One lysine stood out on the target, a response regulator receiver domain-containing protein from Mesonia. It projected from a helix beside a patch of hydrophobic side chains, and two aspartates of the starting nanobody shared its charge.

Target sequence: MKICIIDDDKIYQLLMRKLISKIDANITVKVFCNGEDAFNFYKENTCTSEIILLDINMPKMNGWKFLDNIEEKKFKNSKIYLTTSSIAYSDKEKAKKYSIIEDYLVKPLTKEKIRELIKPYII

Starting nanobody: QLQLVESGGGLVQAGGSLRLSCTASGSSDFMGWFRQGPGKEREFVAVIDTDTGNTYYVDSVKGRFTISRDNAKNTLYLQMNSLKSEDTAVYYCAANDPEEPGFGYWGKGTRVTVSS

In silico complex, binder last:
């Protein structure tokens, strides 16, 4: 299986990749450090990741702007989780307006939370 | 658990060099250096993946600072060259938490002062 992480926090991404590898070394992790690079890639490519962890707060193109501009058909086999460092009621309500969003999660995503997300895709 | 002890801080002239050391009581997947300048929040400086040896730096120190590790001595180093007044801070050695993507173990810090 493949997980995509779209998050400008490069250290968080390093730690997440190592944590995922420790859970299951066969999981492939694709990373983007900003929404704009991810958007430009998926403009030309269908998403092959089963899980997308999309950060809200990113420079250039934030998580909301990314969702507003993508072609949803390119993500039809993906569960998109919106991630944030803190819970905001307005963000939680805004997330409900996007049918493509599977859930709204608070960072950091612990080892146990990641196991919960991947459980349907591994033995 | 994991204990981290920094040393090597001090007063140095701008343009000078300093080497920080951190002795660890055990190993972790990532070890690194963070710093806290006067009136600022703690910020990332450099990290090393202890398995692969891959290194990562904040942009402001690239080409000037080098992180390295002596596996035999379980010691982490930060070689700081071409020091600037902006590098004045308390430098902390850190190691990652195995249960979440974050640094969970910290040293007490060593002070670096760069004078003009």
């Amino acid at each position: 299986m493949k997980i995509c992480i779209i998050d400008d926090d490069k250290i968080y991404q390093l730690l997440m990749r190592k944590l995922i590898s420790k859970i299951d070394a066969n999981i492939t992790v694709k990373v983007f450090c900003n929404g704009e690079d991810a958007f430009n890639f998926y403009k030309e490519n269908t998403c092959t990741s089963e899980i997308i962890l999309l950060d809200i707060n990113m420079p250039k193109m934030n998580g909301w702007k990314f969702l507003d501009n993508i072609e949803e058909k390119k993500f039809k086999n993906s569960k998109i989780y919106l991630t944030t460092s803190s819970i905001a009621y307005s963000d939680k309500e805004k997330a409900k307006k996007y049918s493509i969003i599977e859930d709204y999660l608070v960072k950091p995503l612990t080892k146990e939370k990641i196991r919960e997300l991947i459980k349907p895709y591994i033995i | 658990q994991l204990q981290l002890v920094e040393s090597g801080g001090g007063l140095v002239q701008a343009g000078g060099s300093l080497r920080l050391s951190c002795t660890a009581s055990g190993s972790s997947d990532f070890m690194g250096w963070f710093r806290q300048g006067p009136g600022k929040e703690r910020e990332f400086v450099a990290v090393i993946d202890t398995d692969t040896g891959n290194t990562y730096y904040v942009d402001s120190v690239k080409g000037r600072f080098t992180i390295s590790r002596d596996n035999a001595k379980n010691t982490l180093y930060l070689q700081m060259n071409s020091l600037k007044s902006e590098d004045t801070a308390v430098y902390y050695c850190a190691a990652n938490d195995p249960e979440e993507p974050g640094f969970g173990y910290w040293g007490k810090g060593t002070r670096v002062t760069v004078s003009s």

All structures here were modelled, and every verdict on binding was a prediction drawn from them rather than a measurement. Residues were numbered sequentially along each chain, not by an antibody scheme.

That lysine, Lys18, formed salt bridges with binder Asp49 and Asp51, while binder Asp29 paired with target Lys22. The nanobody's aromatic residues covered target Ile11, Leu14 and Leu15, and its CDR3 loop ran along target residues 108 to 111. Each mutant was made from the working design, the best nanobody so far.

The first mutant combined V47W, E99D and P101D. Binder Val47 had grazed target Ile11, Glu99 had shared a backbone hydrogen bond with target Lys111, and Pro101 had nestled among target Tyr12, Leu15, Met16, Pro108 and Leu109. Engagement with the target was predicted to fade sharply. No reliable pose emerged, so the contacts offered no explanation.

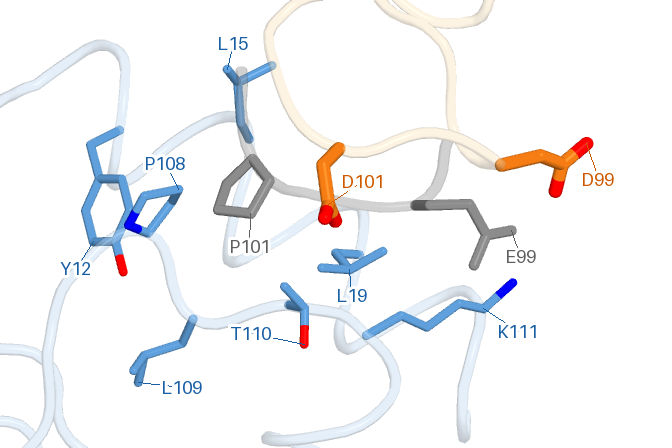
P101D and E99D overlaid on the earlier pose near target Tyr12, Leu109 and Lys111, with old side chains gray, new ones orange and target residues blue. Each close-up shows one of several predicted models, with close polar atoms joined by dashes; the description keeps to bonds found in a majority of the models.

Next came D51E, T52N and E99D. Binder Asp51 had paired with target Lys18, Thr52 had no lasting contact, and Glu99 had held the backbone of target Lys111. Following these substitutions, predicted binding was essentially unaltered. Both interactions survived and Asn52 stayed free, plausibly because the acids kept their charge and a backbone bond needs no particular side chain.

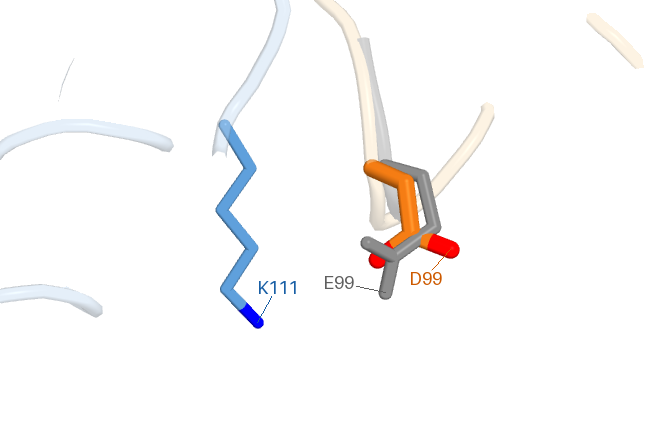
E99D beside target Lys111.

F30T and G102R replaced a ring lying across target Leu14, Leu15 and Lys18, and a glycine that brushed Leu15. Against the working design, the predicted advantage went to the mutant, and both substitutions were carried forward. Binder Thr30 touched only Leu15 and Arg102 remained peripheral, but Val47 now pressed on target Ile11, and Asp49 on target Leu14 and Lys18. A smaller residue 30 may have let its neighbours settle closer, although neither substitution was tested alone.

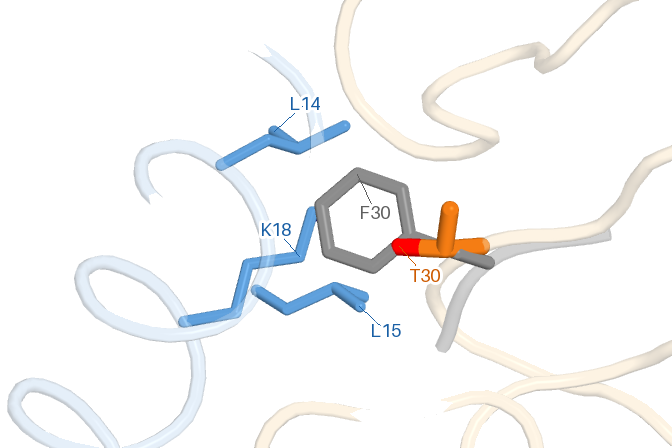
F30T beside target Leu14, Leu15 and Lys18.

V47W, Y56M and E99L altered the valine on target Ile11, the tyrosine over Ile11 and Leu14, and the glutamate now also salt-bridged to Lys111. Relative to the working design, modelled binding deteriorated greatly. Binder Trp47 shifted to target Leu14 and Met56 to target Lys10, while Leu99 kept only the backbone bond. Uncovering Ile11 and removing a charge pair probably both contributed.

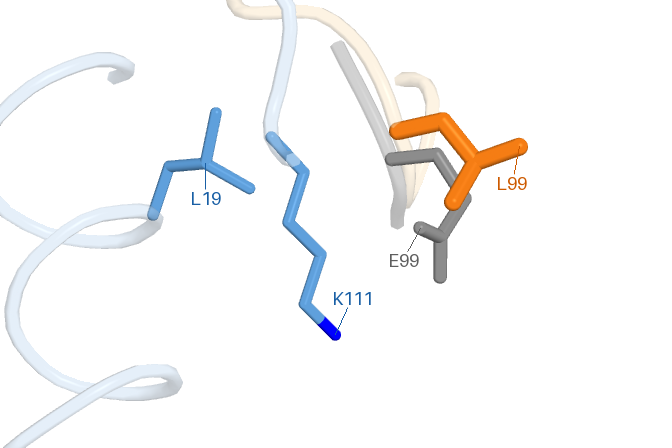
E99L near target Leu19 and Lys111.

E99T, P101E and R102K rewrote CDR3, where Glu99 had gripped target Lys111, Pro101 had occupied the hydrophobic pocket around target Tyr12, Leu15 and Met16, and Arg102 had skimmed Leu15. This mutant's engagement was expected to fade. Binder Glu101 kept the pocket contacts, reached target Leu19 and bonded to the Leu109 backbone, but Thr99 lacked the salt bridge and Lys102 made only glancing contact. Placing a carboxylate among hydrophobic groups may have cost more than the new bond repaid.

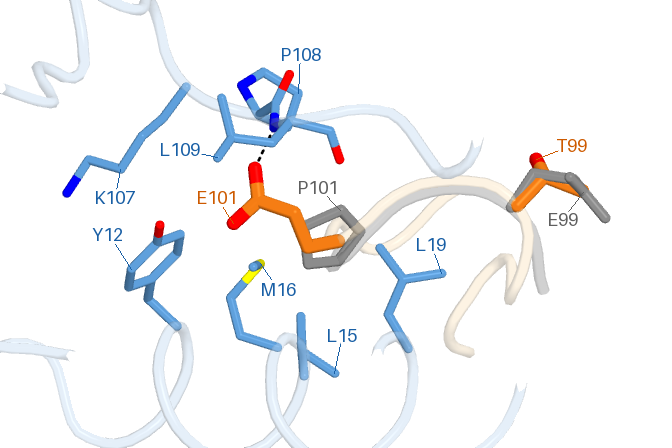
P101E and E99T near target Tyr12, Met16, Leu19 and Leu109.

E100S and P101N changed the glutamate resting on target Thr110 and the same pocket proline. With this pair, computed binding was enhanced, and the mutant became the working design. Binder Ser100 hardly met the target, whereas Asn101 lay against target Leu19 and hydrogen-bonded to the Leu109 backbone. Binder Asn96 also gained contact with target Leu15, and Arg102 with target Pro108. Proline cannot donate a hydrogen bond, so an uncharged donor here was a plausible benefit.

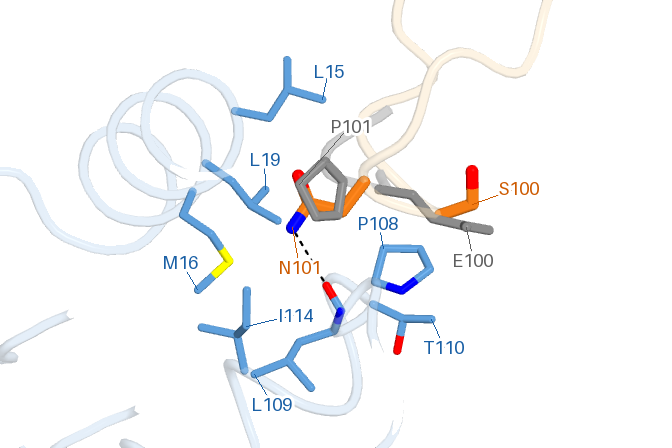
P101N and E100S near target Leu19, Leu109 and Thr110.

S100I and N101A then replaced that loosely held serine and the asparagine touching target Leu19 and Leu109. The predicted comparison was roughly a tie, and neither was kept. Binder Ile100 leaned on target Pro108 and Thr110, while Ala101 sat against target Tyr12, Leu15 and Met16 and bonded to Leu109 through its own backbone. Binder Asp49 lost its packing on target Lys18, perhaps offsetting these gains.

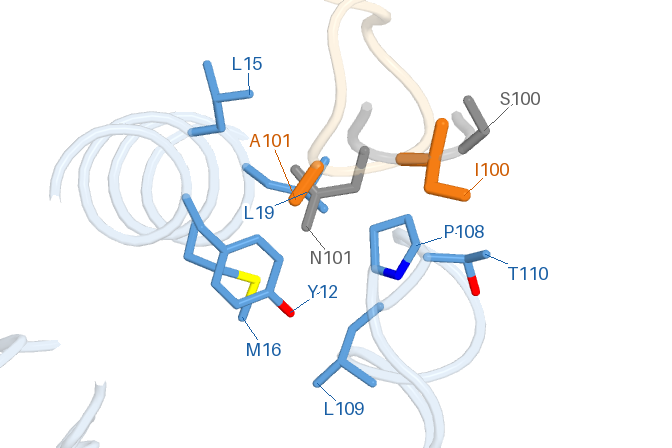
N101A and S100I near target Tyr12, Pro108, Leu109 and Thr110.

In the Y56N, N101R and R102E mutant, the old residues had covered target Ile11 and Leu14, held Leu19 and Leu109, and rested on Pro108, respectively. Predicted binding deteriorated severely, and the nanobody could not be placed with confidence. Losing an aromatic ring or crowding the pocket with arginine could have been responsible.

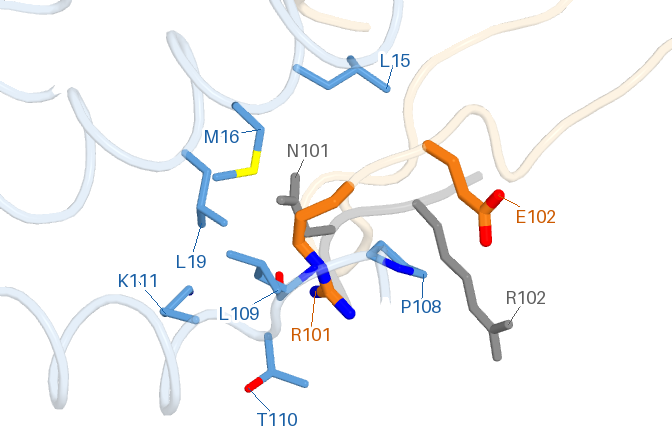
N101R and R102E near target Leu19, Pro108 and Leu109.

D51Y and Y56F exchanged an acid paired with target Lys18 and removed the hydroxyl from the ring over target Ile11 and Leu14. Modelled engagement faded steeply. Neither new residue kept a stable contact. Tyrosine could not supply the negative charge for a salt bridge, though that loss could not be separated from the change at binder position 56.

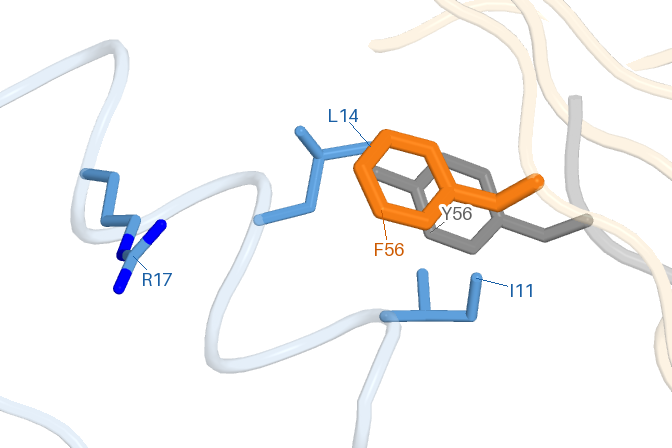
Y56F near target Ile11, Leu14 and Arg17.

D51E and E99D returned, this time with N96D. The two original acids had paired with target Lys18 and Lys111, and binder Asn96 had lain against target Leu15. After these substitutions, predicted binding was greatly reduced. All those contacts persisted, so they did not explain the result. Since the two acid swaps had been tolerated earlier, suspicion fell on Asp96, a new charge beside a leucine.

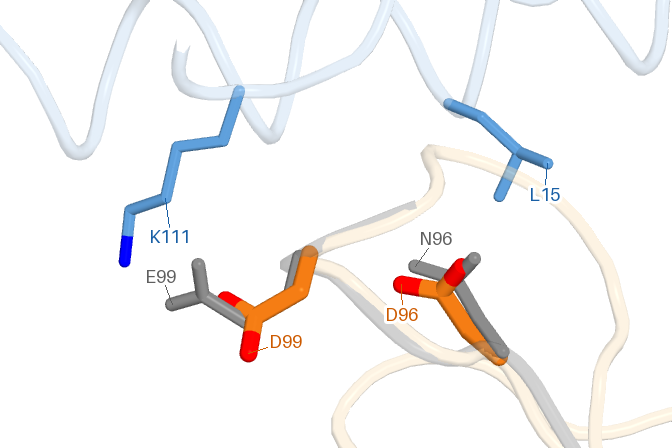
E99D and N96D near target Leu15 and Lys111.

T30W, N101F and R102M put hydrophobic side chains where the binder had touched target Leu15, Leu19 and Leu109, and Pro108. The working design held a large predicted advantage. Binder Trp30 spread over target Leu14, Leu15 and Lys18, and Met102 stayed on Pro108, but Phe101 lost the bond to Leu109 and Tyr56 left target Ile11. The added bulk may have prevented close seating.

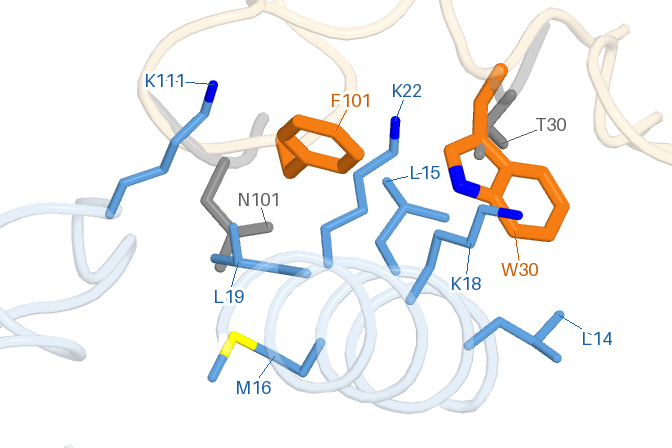
N101F and T30W near target Leu14, Leu15, Lys18 and Leu19.

D29I and V47F replaced an aspartate that had leaned on target Lys18 while pairing with Lys22, and the valine on target Ile11. Computed binding deteriorated markedly, with no dependable pose. A salt bridge was necessarily forfeited, and phenylalanine, like tryptophan before it, may have been too large for binder position 47.

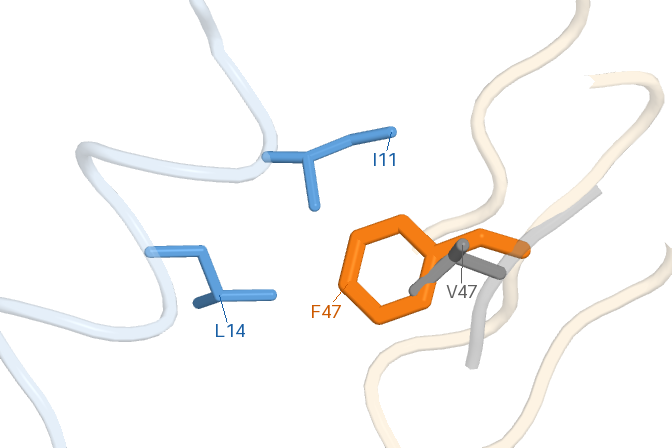
V47F near target Ile11 and Leu14.

D29E and T30I lengthened that same partner of target Lys22 and replaced the threonine on target Leu15. Engagement was expected to remain about steady, and the working design stood. Binder Glu29 retained the salt bridge, and Ile30 reached target Leu14, Leu15 and Lys18, but binder Phe103 lost Leu15. One hydrophobic contact was apparently traded for another.

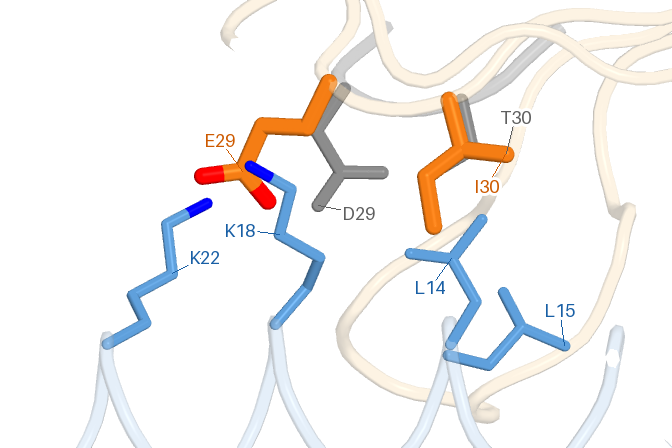
T30I and D29E near target Leu14, Leu15, Lys18 and Lys22.

D29W, D49G and Y56R changed the acids paired with target Lys22 and Lys18, along with the tyrosine over target Ile11 and Leu14. Following this combination, predicted binding was drastically reduced. No trustworthy pose was obtained, but removing two acids and adding an arginine would probably have suited this lysine-bearing helix poorly.

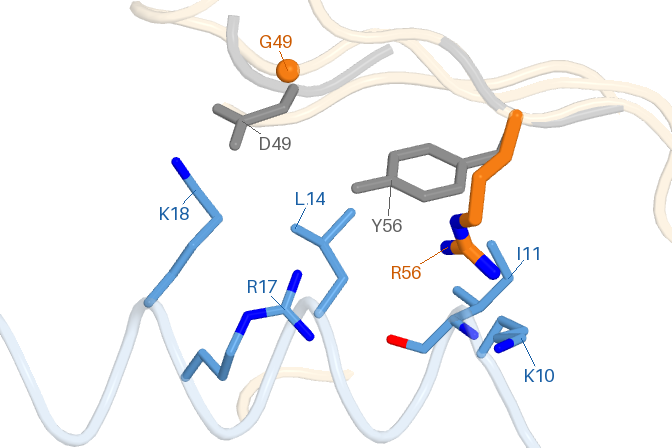
Y56R and D49G overlaid on the earlier pose near target Ile11, Leu14 and Lys18.

Y56F and N96E altered that tyrosine again, together with the asparagine on target Leu15. The prediction strongly favored the working design. Binder Phe56 kept both contacts, while Glu96 left Leu15 to pair with target Lys22, and Asn101 moved from target Leu19 toward Tyr12, Leu15 and Met16. A new salt bridge was thus no guarantee of improvement. Both Y56F and an acid at position 96 had appeared in earlier poor performers, so either might have been at fault.

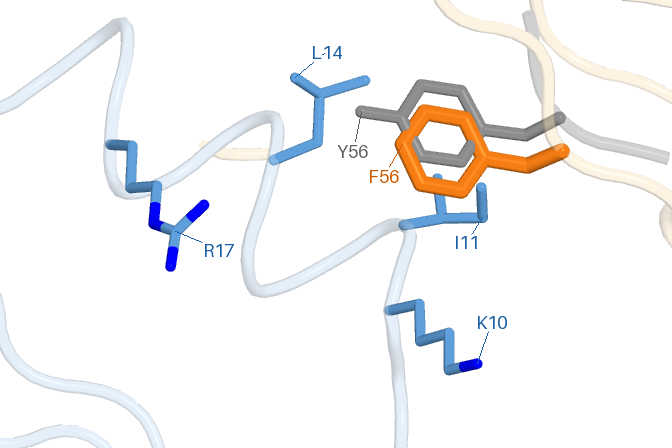
Y56F near target Lys10, Ile11, Leu14 and Arg17.

D49L, N96K and R102Y replaced the binder's partners for target Lys18, Leu15 and Pro108. Modelled binding deteriorated heavily. The nanobody adopted a different pose, with Leu49 grazing target Glu72 and Lys73, Lys96 pairing with Glu72, and Tyr102 lying on target Lys94, Lys97 and Tyr98. The move suggested that the original site no longer suited it.

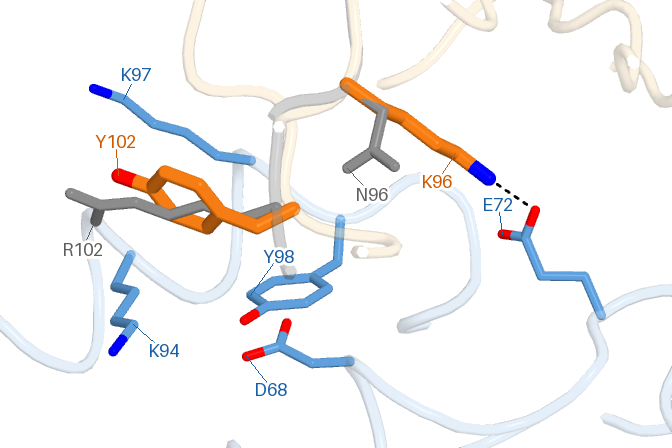
R102Y and N96K near target Glu72, Lys94, Lys97 and Tyr98, with the old binder overlaid on the new pose.

D51E, E99D and N101A revisited the acids facing target Lys18 and Lys111 and the asparagine at target Leu19 and Leu109. Engagement was predicted to intensify, and all three entered the working design. The longer Glu51 bridged both target Lys18 and Lys22, and Asp99 kept both links to Lys111. Binder Ala101 fitted against target Tyr12, Leu15 and Met16 while bonding backbone to backbone with Leu109. Binder Ser100 gained target Thr110, although Asn96 lost Leu15. Alanine seemed to unite much of proline's packing with a hydrogen bond, yet each substitution had also appeared in a tie, so the credit belonged to the combination.

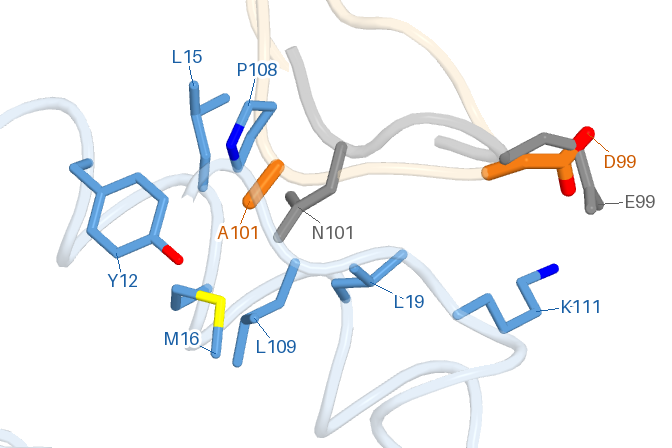
N101A and E99D near target Tyr12, Met16, Leu109 and Lys111.

D29T and R102H changed the aspartate paired with target Lys22 and the arginine on target Pro108. With these in place, computed binding was reduced. Binder His102 still rested on Pro108, but Thr29 merely brushed target Lys18, making the missing salt bridge the likelier cause.

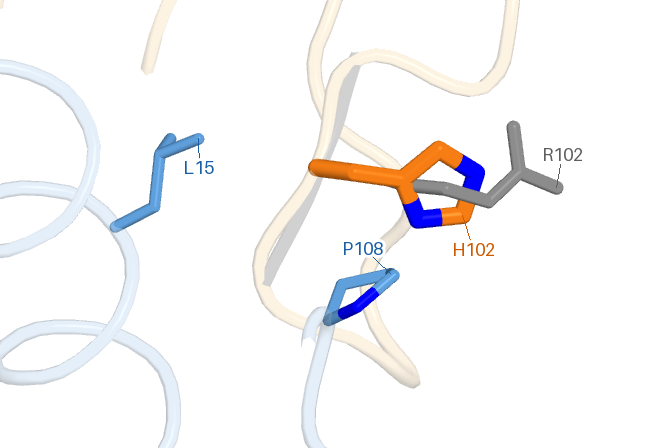
R102H near target Leu15 and Pro108.

V47K and A101K introduced lysines in place of the valine on target Ile11 and the alanine in the pocket beside target Leu109. The predicted advantage lay overwhelmingly with the working design. No credible pose was found, plausibly because both long, charged side chains faced hydrophobic surfaces.

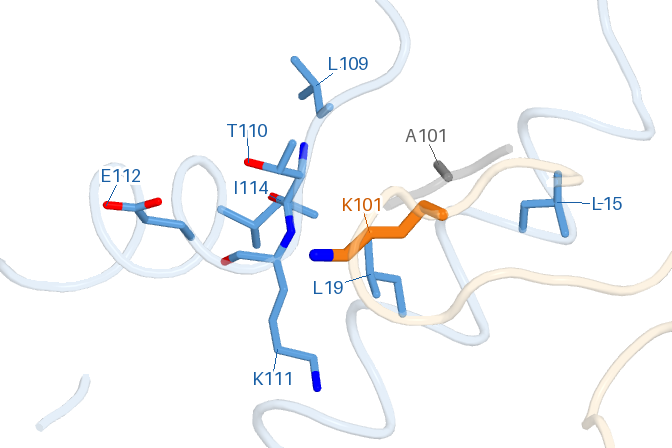
A101K overlaid on the earlier pose near target Leu15, Leu19 and Leu109.

The best design overall carried F30T, D51E, E99D, E100S, P101A and G102R. It had a confidently modelled interface and was predicted to bind far better than the starting nanobody.

Final nanobody: QLQLVESGGGLVQAGGSLRLSCTASGSSDTMGWFRQGPGKEREFVAVIDTETGNTYYVDSVKGRFTISRDNAKNTLYLQMNSLKSEDTAVYYCAANDPDSARFGYWGKGTRVTVSS

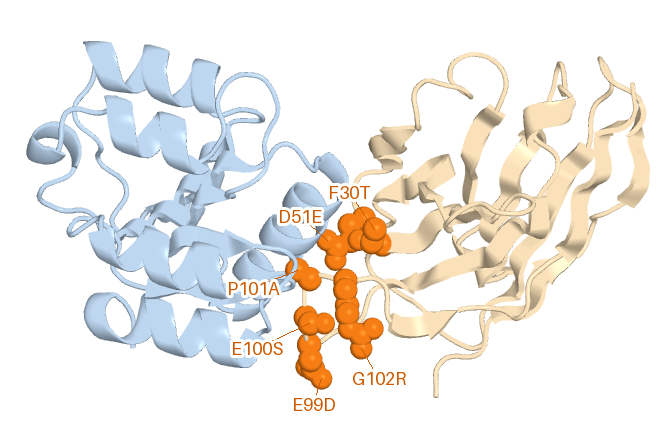
The whole final complex, with the target pale blue, the binder pale orange and side chains that differ from the start as orange spheres.

Taken together, the predictions favored a closely fitting hydrophobic centre bordered by acids. Binder Phe44, Val47, Tyr56 and Phe103 surrounded target Ile11, with the last two extending to Leu14 and Leu15, and a modest side chain such as threonine or isoleucine suited position 30. Acids at binder positions 29, 49 and 51 answered target Lys18 and Lys22, and another at 99 held Lys111 by both charge and backbone. Position 101 did best with a small, uncharged residue able to hydrogen-bond to target Leu109, flanked by binder Ser100 on target Thr110 and binder Arg102 on target Pro108.

Because the substitutions came in groups, the warnings remained inferences. The predictions disfavored removing the bordering acids, replacing Tyr56, charging position 96, keeping a large ring at 30, and putting bulky or charged side chains at 47 or 101.